# Antibody replacements against a CHAP domain-containing protein

The target is a CHAP domain-containing protein from Enterobacterales: MAWDKHKAVEYARIHAGNSSQKRCAHFVSEAIRHGGAHIHNTPHAKDMASNLYAAGFRPVFGEPREGDIAVIQPIAGHPSGHTSIYDGHGTWYSDFKQYSMYPGAAWRNARPAYQLYRQD

The starting antibody Fv, numbered sequentially along each chain, is: VH: EVQLVESGGGLVQPKGSLKLSCAASGFTLSDYVMNWVRQAPGKGLEWVARIQRVEGETATYYADSVKDRFTISRDDSQSMLYLQMNNLKTEDTAMYYCVRLPTYDESSKGPAYFDYWGQGTLVTVSA VL: DIQMTQSTSSLSASLGDRVTISCRASQDVGILLNWYQQKPDGTVKVLIYYISKLASGVPSRFSGSGSGTDYSLTISNLEQEDIATYFCQQINNQFTTFGGGTKLEIK

A model of the two together, with the target as the first chain:
Amino acid sequence: MAWDKHKAVEYARIHAGNSSQKRCAHFVSEAIRHGGAHIHNTPHAKDMASNLYAAGFRPVFGEPREGDIAVIQPIAGHPSGHTSIYDGHGTWYSDFKQYSMYPGAAWRNARPAYQLYRQD
Amino acid sequence: EVQLVESGGGLVQPKGSLKLSCAASGFTLSDYVMNWVRQAPGKGLEWVARIQRVEGETATYYADSVKDRFTISRDDSQSMLYLQMNNLKTEDTAMYYCVRLPTYDESSKGPAYFDYWGQGTLVTVSA
Amino acid sequence: DIQMTQSTSSLSASLGDRVTISCRASQDVGILLNWYQQKPDGTVKVLIYYISKLASGVPSRFSGSGSGTDYSLTISNLEQEDIATYFCQQINNQFTTFGGGTKLEIK
Repeated sequence: MAWDKHKAVEYARIHAGNSSQKRCAHFVSEAIRHGGAHIHNTPHAKDMASNLYAAGFRPVFGEPREGDIAVIQPIAGHPSGHTSIYDGHGTWYSDFKQYSMYPGAAWRNARPAYQLYRQD
Repeated sequence: EVQLVESGGGLVQPKGSLKLSCAASGFTLSDYVMNWVRQAPGKGLEWVARIQRVEGETATYYADSVKDRFTISRDDSQSMLYLQMNNLKTEDTAMYYCVRLPTYDESSKGPAYFDYWGQGTLVTVSA
Repeated sequence: DIQMTQSTSSLSASLGDRVTISCRASQDVGILLNWYQQKPDGTVKVLIYYISKLASGVPSRFSGSGSGTDYSLTISNLEQEDIATYFCQQINNQFTTFGGGTKLEIK
């Protein structure tokens, strides 16, 4: 089955909640699987990179595009890091809807390290 | 062809300031993640600073050794990358290189390393 | 920041030898681990990216490997032109770092 980023993003859009339920890694992994990529679960967003690579994703350094996965390193109070999928139009989905890659004020103030991952 | 040409190096006293320039050609500067890397005489390579776009806005990052003293910037209309160096120390003596990371393209899967390096410009901080 | 450590600062070997240069990361760097060669004239080029992929034009006697936080560059059948300093680099995030370098000398 070929990777379909549109299906992954649509799954994420439909199933994202109104607020964080601290399940972003599981949620994003499910969206990726609905897009057709075989990704193994990981308990913490900060550790997703090797699973993304194994599922066919590669790091990118430019502006985000539809279907890109952000993996963001921990900040105080959020030891698991954060992850989300981009819709291509300004919205990111984790277990909740976000209007920027950094999901809230604490993240935007800290500006932790991150990496984007993409699959064609 | 991609070219990166540094200038602005020279001799400066401790606590002085210097601004390095990197003229970029052969690509659209604003589309790329740009970096400065330095090498002190007889020492290894040290990453210094990065500038990129994040969701349409400029983001900058610095090594701890230069944070709050150096400022990376760029002028996309002139295709120029800059490094403003303030409060210079003898430890900042180095050859300074302008370097580029490639972008990822759906059809080509660009490699993940510094693909183009300038010739370097020498900065000497000496009393 | 992620620290990259090359515990051997210089290494001496004979032509034709198999040489391994080590690099340790202070934390997992994913797949974004590169190796660069700096020739005595100061020129720098990439040899290996994504831990083990050869860059264009690099001889097949160079290879890279690693897992967890431990990585290595191997040069089989050492040649005179391989006299250089070798640097590992992580680019797993915005705070890119290099190892301290390993200078390779021919006996």

All structures and outcomes here are computed predictions, plausible but untested by experiment.

## Light-chain I31D

Light-chain I31 rests against target Y53 and P59. What does I31D do to binding, with the starting design as the reference?

It is predicted to impair binding, so the reference stays. The aspartate only grazes target A49 and S50, and is probably too short and polar to cover the two rings.

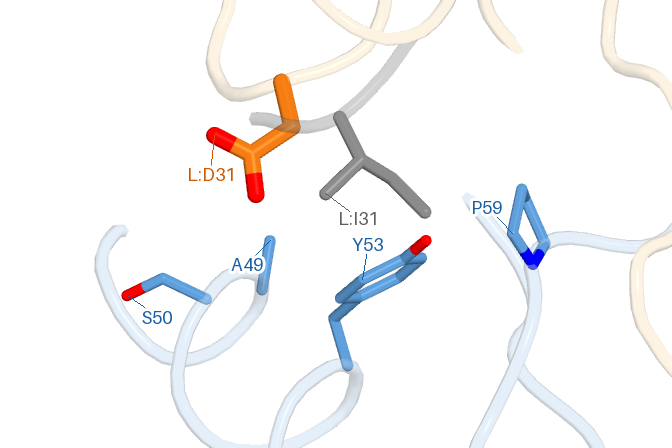
Light-chain I31D near target A49, S50, Y53 and P59, with the old side chain gray, the new one orange and target residues blue. Here and below, any dashes link polar atoms that lie close in one sampled model; the text counts only contacts that most of the models share.

## Heavy-chain A112Y

Heavy-chain A112 touches target F61. Is the A112Y mutant a better binder than the reference?

No, it is predicted to be a far poorer one, and is dropped. The tyrosine reaches target P59, V60 and F61, so lost contact is not the explanation. The ring may be too bulky for this site.

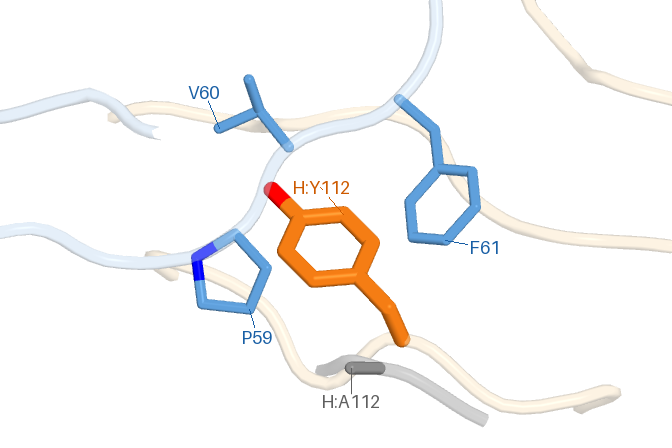
Heavy-chain A112Y beside target P59, V60 and F61.

## Light-chain Y50Q/I91W

Light-chain Y50 lies against target R58 and P59, and light-chain I91 against target F61. Would Y50Q/I91W count as affinity maturation?

No, predicted affinity erodes sharply, and the reference stands. The mutant cannot be placed reliably on the target. Losing a ring at one site or crowding the other could be responsible.

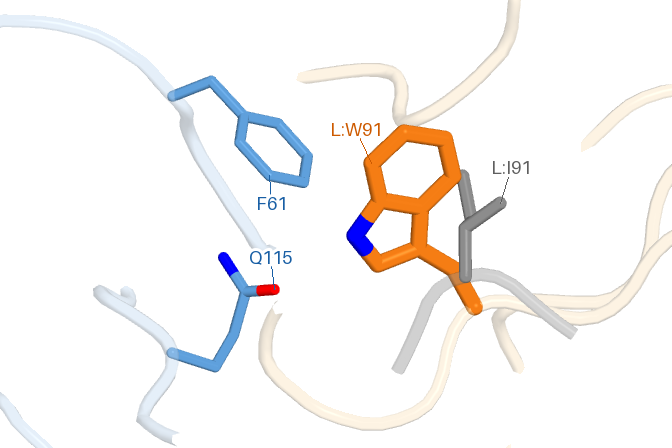
Light-chain I91W with target F61 and Q115.

## Heavy-chain K109V/light-chain L32W

Heavy-chain K109 has no lasting target contact, while light-chain L32 touches target P59 and Q115. Would K109V/L32W be expected to raise or lower binding?

Lower it, most likely by a lot, so neither replacement is kept. No dependable binding arrangement emerges. Tryptophan may overfill the leucine's space, although its effect cannot be separated from the valine's.

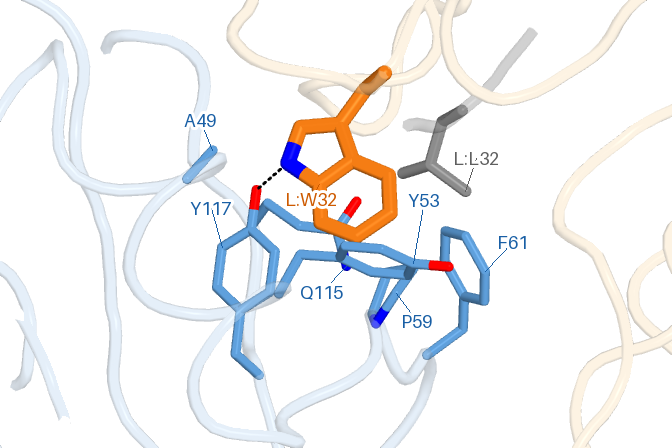
Light-chain L32W with target A49, Y53, P59, F61, Q115 and Y117.

## Heavy-chain Q52R/A112V

Heavy-chain Q52 hydrogen-bonds to target Y114, and heavy-chain A112 touches target F61. Does Q52R/A112V compromise recognition of the target?

No, predicted recognition improves greatly, and this mutant becomes the reference. The antibody shifts, with the arginine lying along target F61 and G62, hydrogen-bonding to the F61 backbone and forming a salt bridge with target E63. The valine still meets F61. Heavy-chain E55 gains a salt bridge to target R65, though it and heavy-chain G56 lose backbone hydrogen bonds to target E63. Charge pairing and snugger packing may both help, but neither replacement is tested alone.

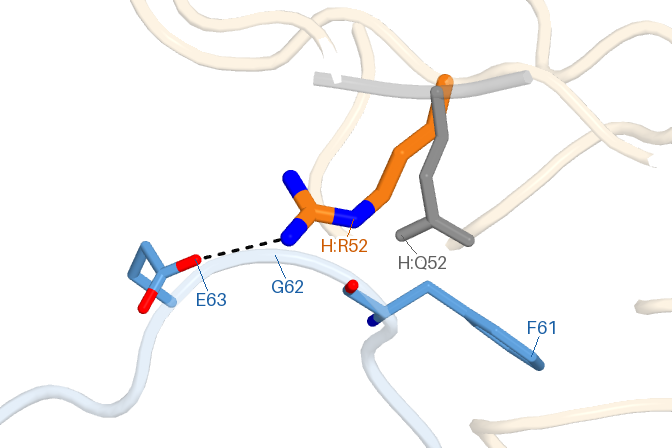
Heavy-chain Q52R with target F61, G62 and E63, the old binder laid onto the new pose.

## Heavy-chain D105E

In the new reference, heavy-chain D105 touches target V60 and F61 and hydrogen-bonds to the backbone of target F61 and G62. What does D105E do to binding?

It severely impairs predicted binding and is discarded. The glutamate instead bonds to the backbone of target E63 and forms salt bridges with target R65 and R118, while heavy-chain R52 loses its packing. The extra length apparently upsets a fit worth more than the new charge pairs.

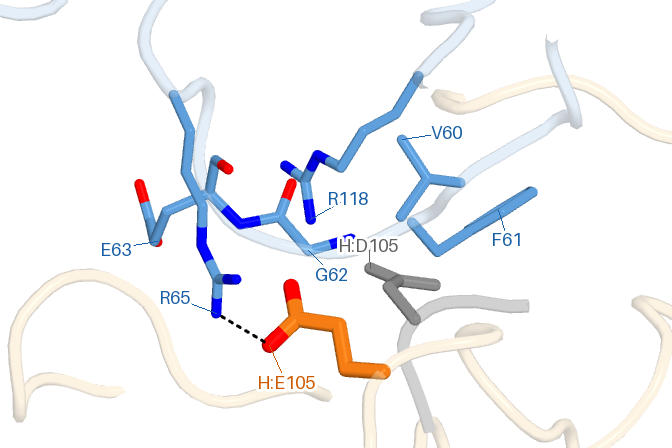
Heavy-chain D105E with target V60, F61, G62, E63, R65 and R118.

## Heavy-chain R52I/E55Y

Heavy-chain R52 engages target F61, G62 and E63, and heavy-chain E55 pairs with target R65. Is R52I/E55Y a better binder than the reference?

No, they are predicted to be on par, and the reference stays. The isoleucine keeps the packing against target F61 and G62, while the tyrosine only brushes target E63 and P64. Heavy-chain V33, L101 and T103 gain contacts with target F61, perhaps offsetting the lost salt bridges.

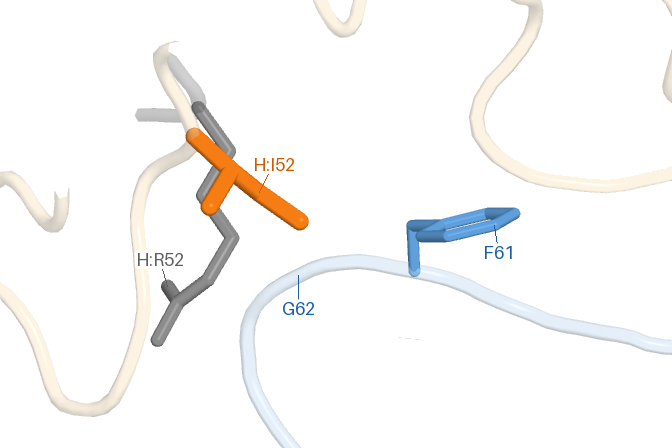
Heavy-chain R52I with target F61 and G62, the old binder laid onto the new pose.

## Heavy-chain T103M

Heavy-chain T103 sits against target F61. Would T103M be an affinity-maturing change?

Yes, it matures predicted affinity and joins heavy-chain Q52R/A112V in the reference. The methionine rests on target G62, and its backbone hydrogen-bonds to those of target F61 and G62. Heavy-chain R52 trades its packing for a hydrogen bond to target Y114, and heavy-chain V33 meets target F61. Giving up threonine's branched side chain may let the loop align better with the target's main chain.

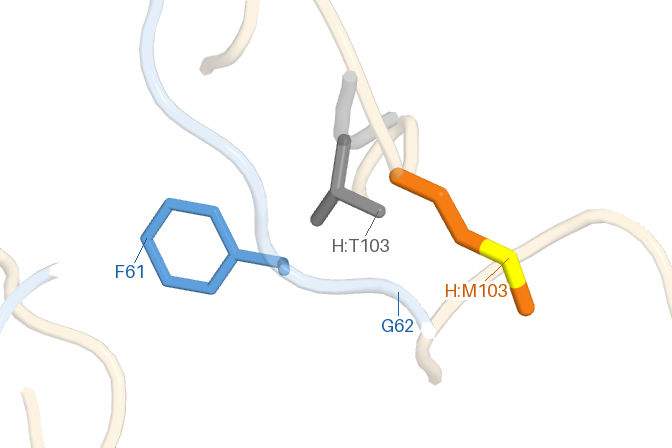
Heavy-chain T103M with target F61 and G62, the old binder laid onto the new pose.

## Light-chain L32F

Light-chain L32 now nestles against target P59, F61 and Q115. Should L32F raise or lower binding relative to the reference?

It is expected to lower it greatly, and the leucine stays. The antibody sits differently, with the phenylalanine making no stable contact. Like the earlier mutant containing L32W, this suggests too little room for an aromatic ring.

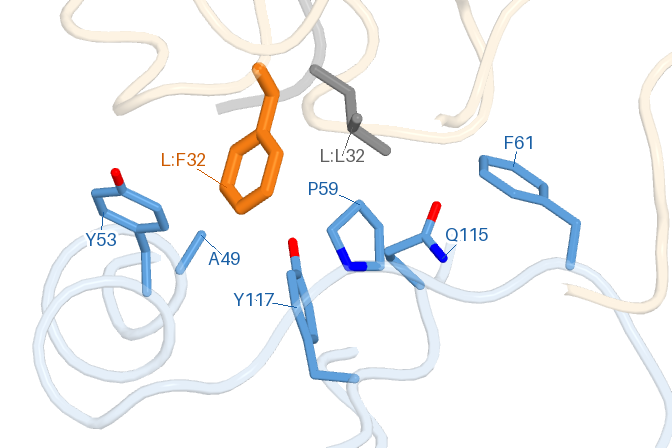
Light-chain L32F with target A49, Y53, P59, F61, Q115 and Y117.

## Heavy-chain Y104F/light-chain I31F

Heavy-chain Y104 lies against target R58, V60 and R118 and hydrogen-bonds to the R118 backbone. Light-chain I31 touches target A49, S50, Y53 and Y117. Does Y104F/I31F compromise recognition?

No, predicted recognition is about the same, and the reference is retained. Heavy-chain F104 loses the hydrogen bond but keeps the packing, and light-chain F31 covers target A49, Y53, P59 and Y117. Preserved nonpolar contact may be enough, though opposing effects could also cancel.

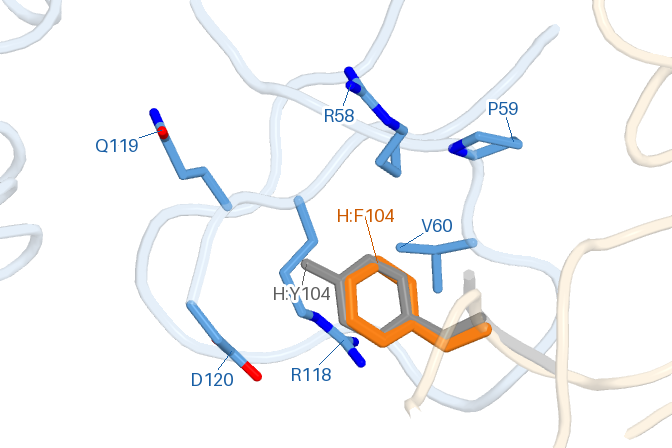
Heavy-chain Y104F with target R58, P59, V60 and R118.

## Light-chain N92L

Light-chain N92 only skims target F61, A113, Y114 and Q115. What does N92L do to binding?

It strongly impairs modelled binding and is set aside. The leucine finds no consistent contact, the antibody shifts, and heavy-chain R52 and R53 lose their respective links to target Y114 and E63. The asparagine's slight contacts do not explain so large an effect; it may support its loop's shape.

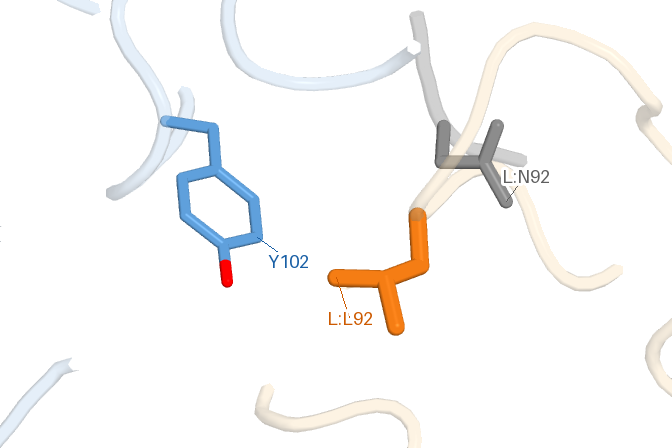
Light-chain N92L with target Y102, the old binder laid onto the new pose.

## Heavy-chain Y104D/light-chain G30A

Heavy-chain Y104 covers target R58, V60 and R118, while light-chain G30 just reaches target A49. Is Y104D/G30A a better binder than the reference?

No, it is computed to be much poorer, and is not kept. The aspartate hardly meets target R58, P59 and V60, and forms no salt bridge despite the nearby arginines. The alanine's contact remains marginal. Loss of the ring is the likelier cause, though the pair cannot prove it.

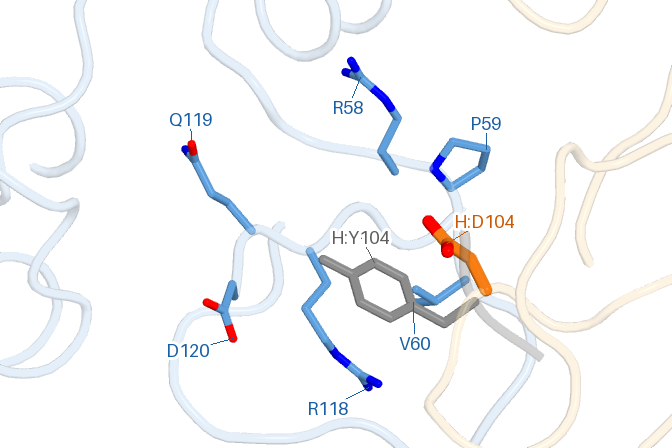
Heavy-chain Y104D with target R58, P59, V60 and R118.

## Heavy-chain R53L

Heavy-chain R53 lies against target E63 and forms a salt bridge with it. Would R53L mature affinity?

No, predicted affinity erodes, so the arginine stays. The leucine has no persistent partner, and heavy-chain R52 and G56 lose hydrogen bonds to the target. The charge pair probably helps hold this loop in place.

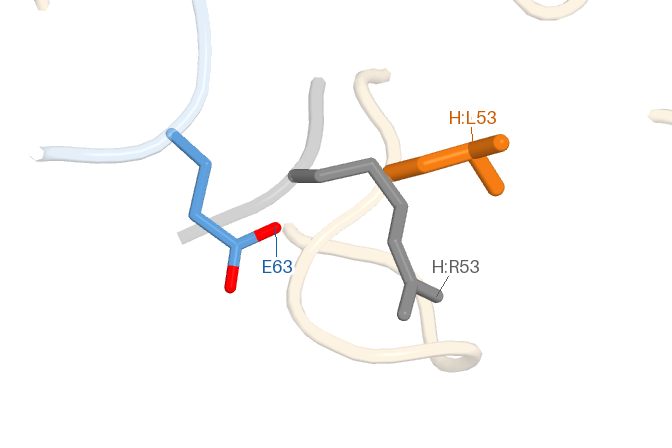
Heavy-chain R53L with target E63.

## Light-chain Y50E

Light-chain Y50 now leans on target Y53 and P59. Would Y50E be expected to raise or lower binding?

Lower it, most likely by a wide margin, leaving the reference unchanged. The glutamate touches and hydrogen-bonds to target Y53 but leaves P59, and heavy-chain M103 loses its backbone bond to target G62. A polar contact seems a poor substitute for a ring against proline.

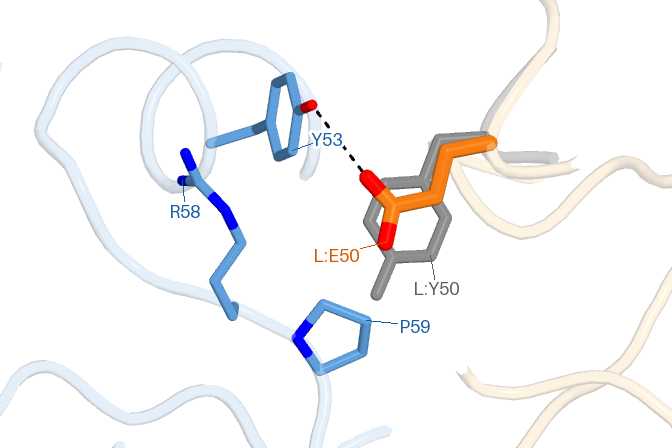
Light-chain Y50E with target Y53, R58 and P59.

## Heavy-chain E55Q/Y104F

Heavy-chain E55 hydrogen-bonds through its backbone to target E63, and heavy-chain Y104 contacts target R58, V60 and R118. Does E55Q/Y104F compromise recognition?

Yes, predicted recognition is badly compromised, and the pair is dropped. The glutamine keeps the backbone bond and adds a hydrogen bond to target Y86, but the phenylalanine retains only target R58. Y104F is tolerated alongside light-chain I31F, so the accompanying replacement seems to matter, although E55Q alone cannot be blamed.

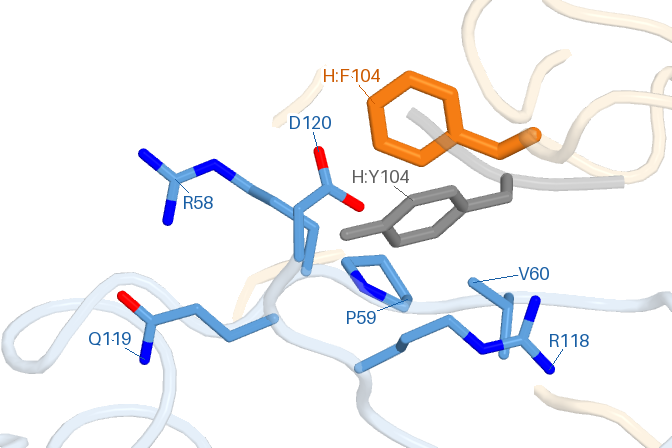
Heavy-chain Y104F with target R58, P59, V60 and R118.

## Heavy-chain R52E

Heavy-chain R52 hydrogen-bonds to target Y114 and the backbone of target F61. What does R52E do to binding?

It is predicted to impair binding greatly, and the reference holds. The glutamate scarcely reaches target F61 and G62, heavy-chain R53 loses its salt bridge, and heavy-chain E55 ends up near the like-charged target E63. Since isoleucine is tolerated here in R52I/E55Y, added negative charge may matter more than loss of the arginine.

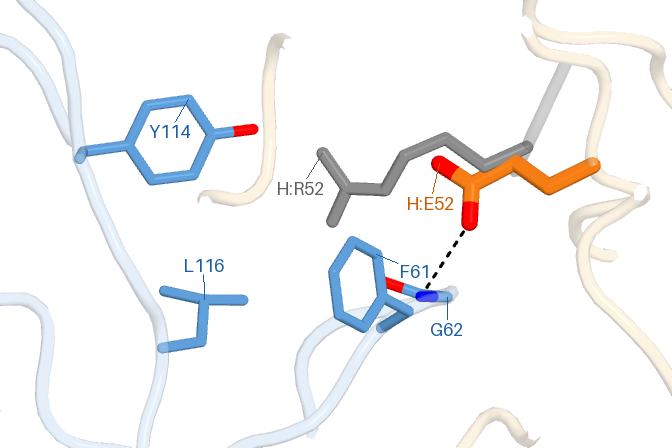
Heavy-chain R52E with target F61, G62, Y114 and L116.

## Heavy-chain Q52R/T103M/A112V

The best design carries these replacements and is predicted to bind far better than the start: VH: EVQLVESGGGLVQPKGSLKLSCAASGFTLSDYVMNWVRQAPGKGLEWVARIRRVEGETATYYADSVKDRFTISRDDSQSMLYLQMNNLKTEDTAMYYCVRLPMYDESSKGPVYFDYWGQGTLVTVSA VL: DIQMTQSTSSLSASLGDRVTISCRASQDVGILLNWYQQKPDGTVKVLIYYISKLASGVPSRFSGSGSGTDYSLTISNLEQEDIATYFCQQINNQFTTFGGGTKLEIK

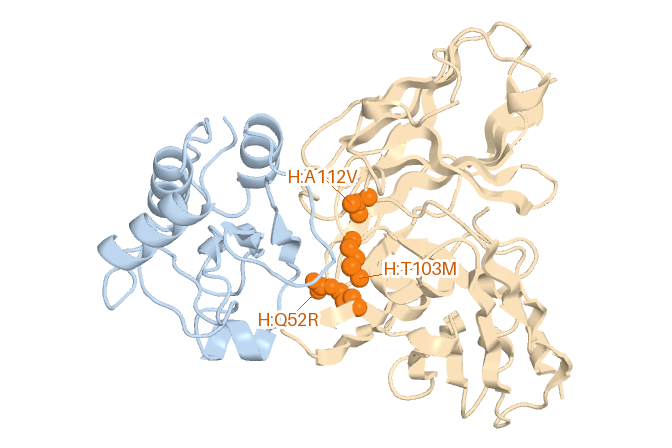
The final complex, with the target pale blue, the binder pale orange and side chains that differ from the start as orange spheres.

What does this target want from a binder? The predictions favor a close fit around its loop from R58 to E63. Target F61 is surrounded by medium-sized aliphatic residues: heavy-chain V33, L101 and V112, and light-chain L32 and I91. Methionine at heavy-chain 103 pairs its backbone with that loop, while arginines at heavy-chain 52 and 53 supply hydrogen bonds and a positive partner for target E63.

Around this center, the predictions favor aromatic rings at heavy-chain 104 and light-chain 50 and a nonpolar residue at light-chain 31. They also favor keeping heavy-chain D105 and light-chain N92, whose polar neighbors N93 and Q94 hydrogen-bond along the target stretch from R111 to L116.

They argue against aromatic bulk at heavy-chain 112, light-chain 32 and possibly light-chain 91, and against acidic residues at heavy-chain 52, light-chain 31 and 50, and probably heavy-chain 104.